Design review of a minibinder against a tail fiber assembly protein

A phenylalanine on one of the target's helices stands out at this site, where side chains from both a strand and a helix of the starting binder converged on it. The target was a tail fiber assembly protein from Enterobacteriaceae, and the binder was a 65-residue miniprotein. All structures and binding outcomes here were computed, and none was measured.

Target sequence: MKYVYSATSNAFYPVALKSSYEATGNWPVDGVDVDESVFATYTGTAPSGKMMEADENGYPVWVSTPPLTHEQQIAIAENEKASRIAESNSFMNSKQWPRKAYIGRLKGDELAQYNLWPDYLDELEAVDTSTAPDITWPEPPSK

Starting binder sequence: SNYKDTAPFHLPDGIPVYRKNIKEYVLKLIESGDDSKIVRETINVLLKNLKKFDPDAYKYLKKRQ

Predicted complex (target, then binder):
């Protein structure tokens, strides 16, 4: 089966339906003829780390996926910060440390271990994610 | 500038369809009962694609056509 590739829409159009596209006003003006093997290649699974786009002649080509933007790196760091805070709270709650401390049942070495976690949480909250990807994460206390 | 790994397949109604969605789209066309020339030809083109890439979907949809 024969196809046309349009760089503008970044999509393939089966030539067998050309009259139907013309009837709806949807036939591409910038199409290049491609064979079924090209269509099958670029509508299938992309090679690792690649994405499809048009080359300077309007034909499909695999190109490297762009690196993350700084804004994307910040978003990843914010999610990591939130995850580390949530894991810390989940761990303390699994030991019932906040409740035991409040009612005076947390004592000795266990109380001393618990008290390290608020300091760690303060360090996490102070992490400046705007410096992503160059972030040094504080180490959690020993569990 | 494109965030998709692969290109879609455009149809005469202007709707893009990716390879993974062809089975569902053809089923919707068949169940619509639309027997217009445009819809019949669209179904035939999409079925030829499924015969190559998803033969089980092709057999399933042929029985319903």
């Amino acid at each position: 089966m024969k196809y046309v590739y349009s760089a503008t829409s970044n999509a393939f159009y089966p030539v067998a339906l050309k009259s139907s596209y013309e009837a709806t006003g949807n036939w591409p003006v910038d199409g290049v003829d491609v064979d079924e093997s090209v269509f099958a290649t670029y509508t299938g699974t992309a090679p690792s780390g690649k994405m499809m786009e048009a080359d300077e002649n309007g034909y499909p080509v695999w190109v490297s996926t762009p690196p993350l933007t700084h804004e994307q790196q910040i978003a990843i760091a914010e999610n990591e910060k939130a995850s580390r805070i949530a894991e810390s709270n989940s761990f303390m709650n699994s030991k019932q440390w906040p409740r035991k401390a409040y009612i005076g049942r947390l004592k000795g070495d266990e109380l001393a271990q618990y008290n390290l976690w608020p300091d760690y949480l303060d360090e996490l909250e102070a992490v400046d994610t705007s410096t992503a990807p160059d972030i040094t994460w504080p180490e959690p206390p020993s569990k | 500038s494109n965030y998709k790994d692969t290109a879609p397949f455009h149809l005469p109604d202007g709707i893009p369809v990716y390879r993974k969605n062809i089975k569902e789209y053809v089923l919707k066309l068949i169940e619509s009962g639309d027997d217009s020339k445009i819809v019949r030809e669209t179904i035939n083109v999409l079925l030829k694609n499924l015969k190559k890439f998803d033969p089980d979907a092709y057999k399933y949809l042929k029985k319903r056509q």

Each mutant was compared with its parent, the best design up to that point.

F53I replaced the binder's Phe53, which lay in the second helix against the target's Phe39 and Ala40. The substitution was expected to weaken binding and was dropped. No reliable bound structure emerged, but a shorter, branched side chain may have been unable to cover the same patch as a ring.

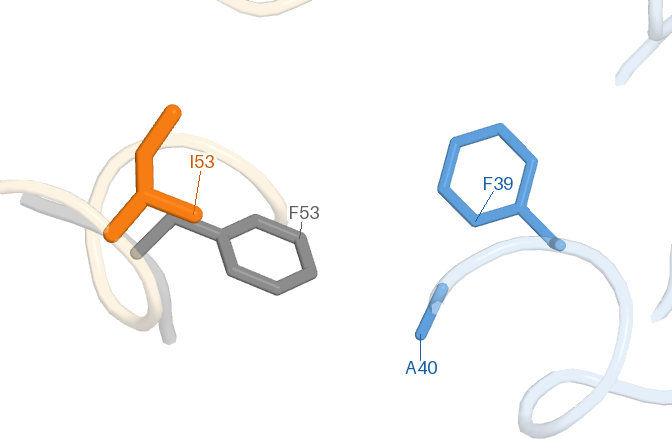
F53I near the target's Phe39 and Ala40, with the old side chain in gray, the new one in orange and target residues in blue. Throughout, dashed lines are the polar contacts of just the one model drawn; the discussion ignores those that don't recur across predictions.

Y3S+F53Y changed the same Phe53 along with the binder's Tyr3, a loop residue with no lasting target contact. The pair appeared to improve predicted binding and became the parent. Tyr53 still covered Phe39 and Ala40 and added a hydrogen bond to the target's Glu36, while Ser3 found no regular partner. The added hydroxyl was a plausible source of the gain, although neither substitution was tested alone.

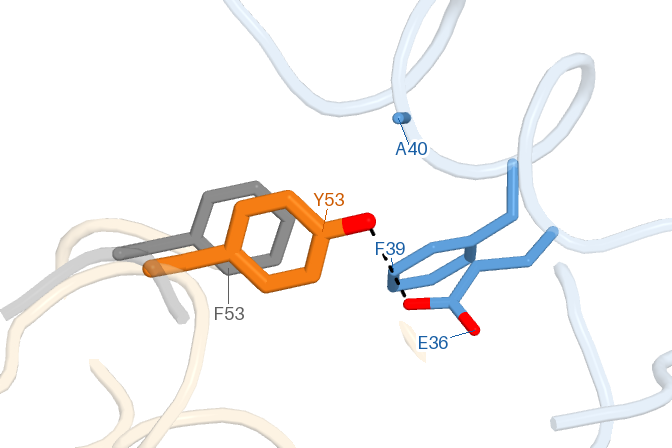
F53Y with the target's Glu36, Phe39 and Ala40.

N49I altered a second-helix asparagine that rested on the target's Phe39. The computed binding outlook was likely positive, and the substitution was carried forward. Ile49 reached the target's Met1 as well as Phe39, though the binder's Asp5 lost a backbone hydrogen bond to the target's Met52. A nonpolar side chain probably suited the space between a methionine and an aromatic ring better than an amide did.

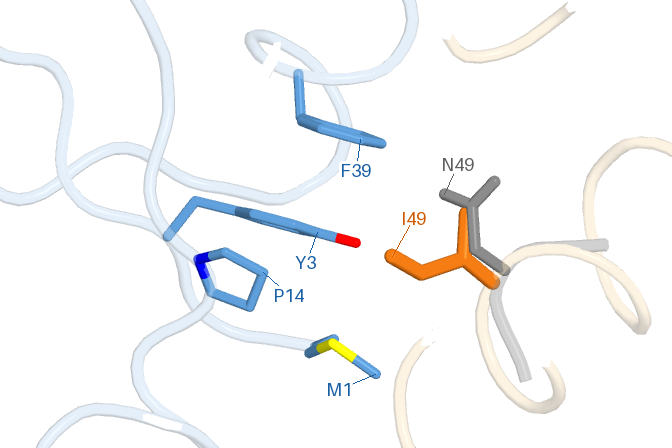
N49I among the target's Met1, Tyr3, Pro14 and Phe39.

K48V shortened the neighboring lysine, which leaned on the target's Met1. It was expected to leave binding as it was, and the parent stayed. Val48 also met Met1, suggesting that this contact needed some hydrocarbon but no charge.

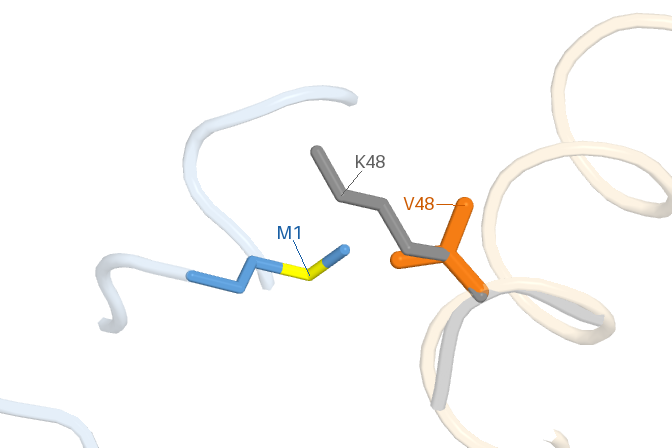
K48V beside the target's Met1.

F9I+R19Y changed two parts of the binder. Phe9, in the strand, touched the target's Phe12, Pro14 and Phe39, while Arg19, in the first helix, hydrogen-bonded to the target's Thr43 and the backbone of Ala40. The pair appeared to have no net effect on modelled binding and was not kept. Ile9 retained Pro14 and Phe39, whereas Tyr19 lost the hydrogen bonds and only grazed Thr43. This mutant alone could not distinguish two neutral changes from two that cancelled.

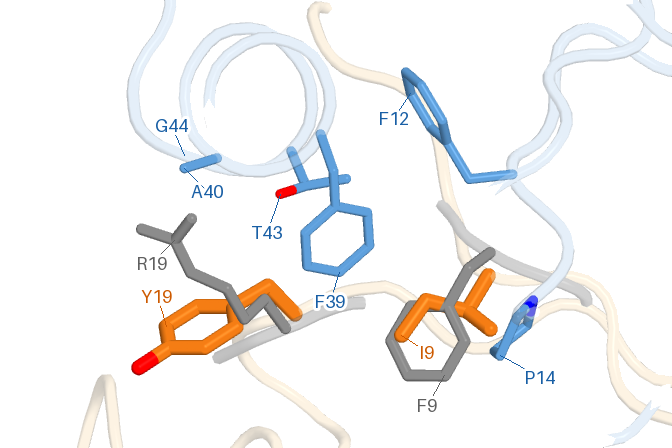
F9I+R19Y with the target's Phe12, Pro14, Phe39, Ala40 and Thr43.

N2P placed proline in the binder's N-terminal loop, where Asn2 had no consistent contact with the target. The predicted outlook was likely neutral, so the parent was retained. Pro2 made no steady contact either, as befitted a position outside the interface.

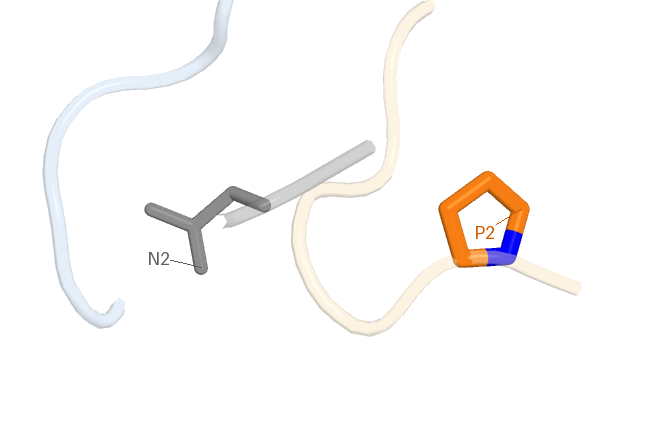
N2P, with the old binder overlaid on the new pose and no target residue near enough to draw.

E41N replaced a second-helix glutamate that hydrogen-bonded to the target's Ser20. Binding was expected to stay about the same, and Glu41 remained. Asn41 merely brushed the target's Leu17 and Ser20, while the binder's Asp5 regained its backbone bond to Met52. The bond to Ser20 may have been worth little, or its loss may have been offset.

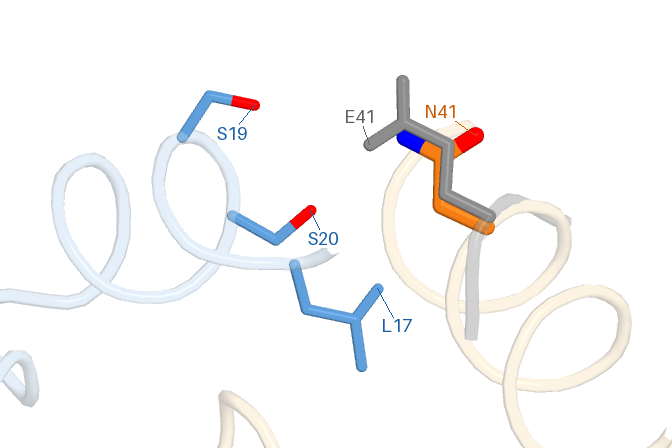
E41N near the target's Leu17, Ser19 and Ser20.

L11F enlarged a strand leucine that made only glancing contact with the target's Tyr21. It appeared to impair predicted binding severely and was discarded. Phe11 engaged Tyr21 no better, and the binder shifted. Its Ala7 lost a backbone hydrogen bond to the target's Tyr42, and its Thr6 came away from Thr43 and Gly44. The ring probably could not fit without displacing the preceding loop.

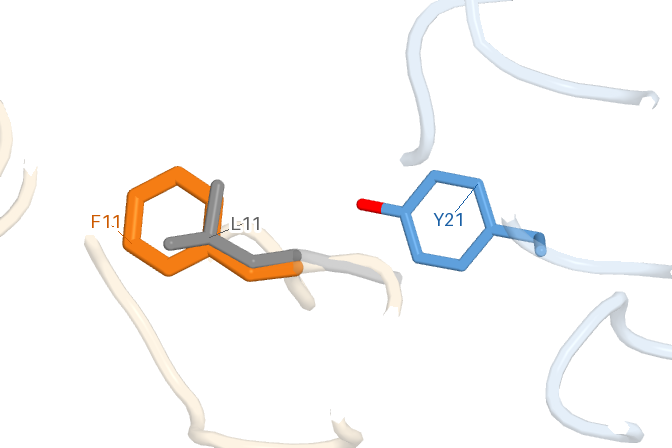
L11F beside the target's Tyr21.

I49K put a charge where the binder's Ile49 lay against the target's Met1 and Phe39. The computed outlook was strongly negative, and the parent stood. The complex could not be modelled with confidence, but the cost of burying a charge among nonpolar groups was a likely cause.

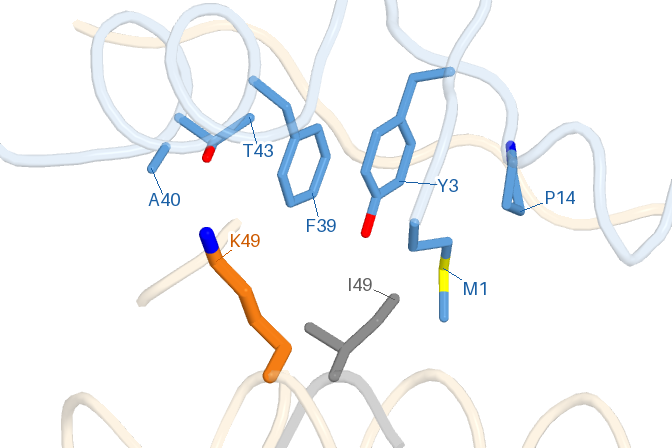
I49K with target residues including Met1, Tyr3, Pro14 and Phe39.

I38L+I49T exchanged two second-helix isoleucines, the first touching the target's Ser20 and the second its Met1 and Phe39. The pair was expected to weaken binding greatly and was set aside. Leu38 scarcely reached Ser20, and Thr49 kept Phe39 but lost Met1. A penalty for a smaller, more polar residue at 49 would fit the earlier mutants, although I38L may have contributed.

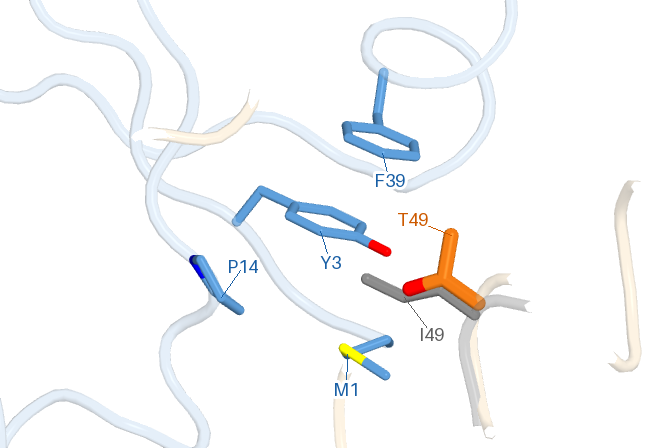
I49T among the target's Met1, Tyr3, Pro14 and Phe39.

K48R offered a different basic residue in place of the lysine lying on the target's Met1. It appeared to have no effect on predicted binding and was not adopted. Arg48 held the same contact, as valine had, pointing to a tolerant position.

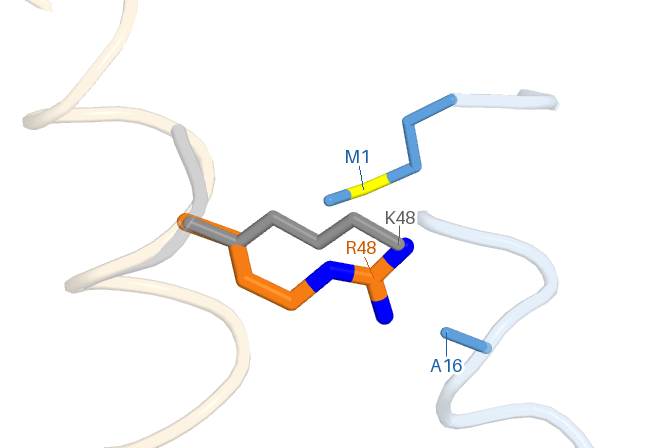
K48R near the target's Met1 and Ala16.

D5F replaced a loop aspartate that skimmed the target's Ala46, Lys50 and Trp62. The modelled outlook was likely neutral, and Asp5 stayed. Phe5 settled against the target's Met51 and Thr65 and formed the backbone bond to Met52. The contacts did not explain why this brought no gain.

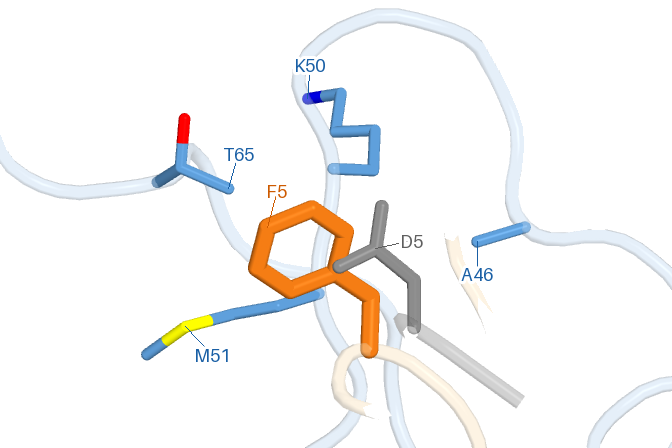
D5F with the target's Ala46, Lys50, Met51 and Thr65.

P12N+Y53E changed two contact patches. The binder's Pro12, just past the strand, nestled against the target's Leu17, Ser20 and Tyr21, its backbone hydrogen-bonded to Thr24 and Asn26. The binder's Tyr53 engaged Glu36, Phe39 and Ala40. The pair was expected to weaken binding sharply and was rejected. Asn12 held only Tyr21 and a hydrogen bond to Thr24, and Glu53 had no stable partner. Lost packing at either position, or repulsion between Glu53 and the target's Glu36, could have been responsible.

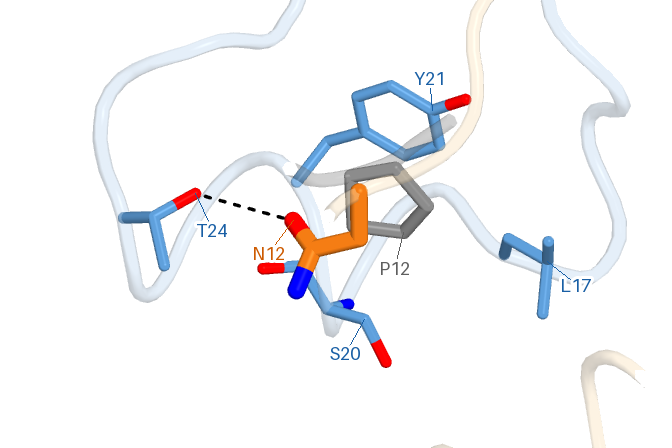
P12N among the target's Leu17, Ser20, Tyr21 and Thr24.

I49L moved the branch point of the binder side chain touching the target's Met1 and Phe39. It appeared to make no difference to computed binding, and isoleucine was retained. Leu49 kept both contacts, although the binder's Tyr53 lost its bond to Glu36. Nonpolar bulk at 49 seemed to matter more than exact shape.

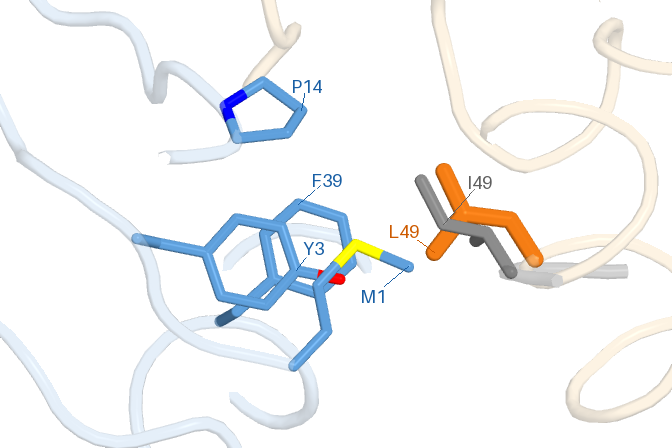
I49L among the target's Met1, Tyr3, Pro14 and Phe39.

I38M lengthened the second-helix residue resting on the target's Ser20. The predicted outlook was likely neutral, leaving the parent in place. Met38 reached the target's Thr24 as well as Ser20, but these small polar residues probably offered little nonpolar surface to bury.

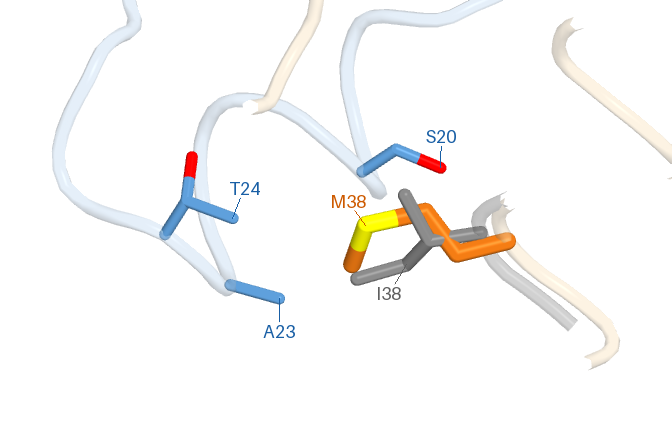
I38M near the target's Ser20, Ala23 and Thr24.

F9I, now alone, removed the strand's ring from the target's Phe12, Pro14 and Phe39. It was expected to improve binding and was kept. Ile9 held Pro14 and Phe39. In the preceding loop, Asp5 gained contact with the target's Met51 and the backbone bond to Met52, while Thr6 traded the target's Gly44 for Ala46. The smaller side chain may have let the strand and loop sit better, though similar loop contacts also arose in mutants that did not improve. The comparison with F9I+R19Y suggested that R19Y had cancelled this benefit.

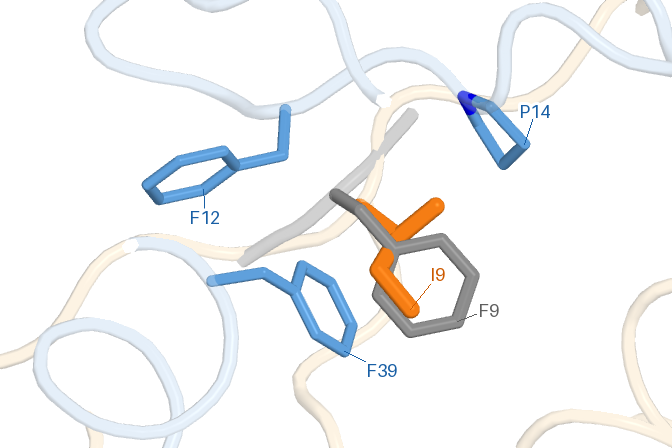
F9I with the target's Phe12, Pro14 and Phe39.

The best design overall was Y3S+F9I+N49I+F53Y. It was predicted to bind far better than the start, and its interface was modelled with confidence.

Final binder sequence: SNSKDTAPIHLPDGIPVYRKNIKEYVLKLIESGDDSKIVRETINVLLKILKKYDPDAYKYLKKRQ

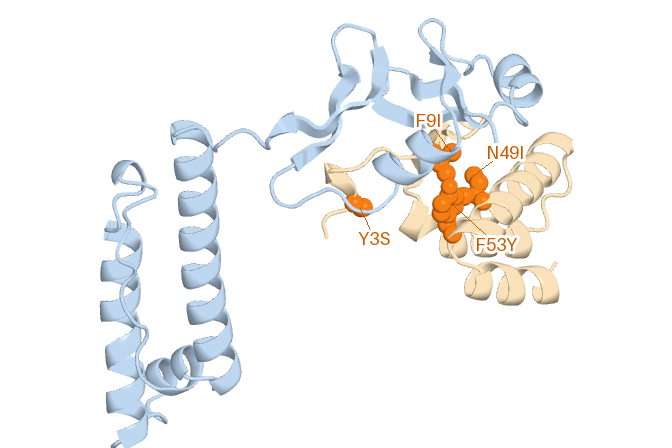
The final complex, with the target in pale blue, the binder in pale orange and side chains that differ from the start as orange spheres.

The predictions favored a binder that surrounded the target's Phe39 and the nearby Met1 and Pro14 with well-sized hydrophobic groups. That meant isoleucine over phenylalanine at binder position 9, isoleucine or leucine at 49, and an aromatic ring at 53, where tyrosine could also reach the target's Glu36. The favored design ran backbone hydrogen bonds from its residues 5 to 10 to the target's Met52, Tyr42 and Phe12. It also kept Leu11 in the strand, Pro12 against the target's Tyr21, and Arg19 bonded to the target's Ala40 and Thr43.

Binder positions 2, 5, 41 and 48 tolerated the substitutions tried, and 38 accepted methionine, all without predicted gain. The predictions disfavored lysine at 49, isoleucine at 53 and phenylalanine at 11. On the less direct evidence of paired substitutions, they also argued against tyrosine at 19, threonine at 49 with leucine at 38, and asparagine at 12 with glutamate at 53.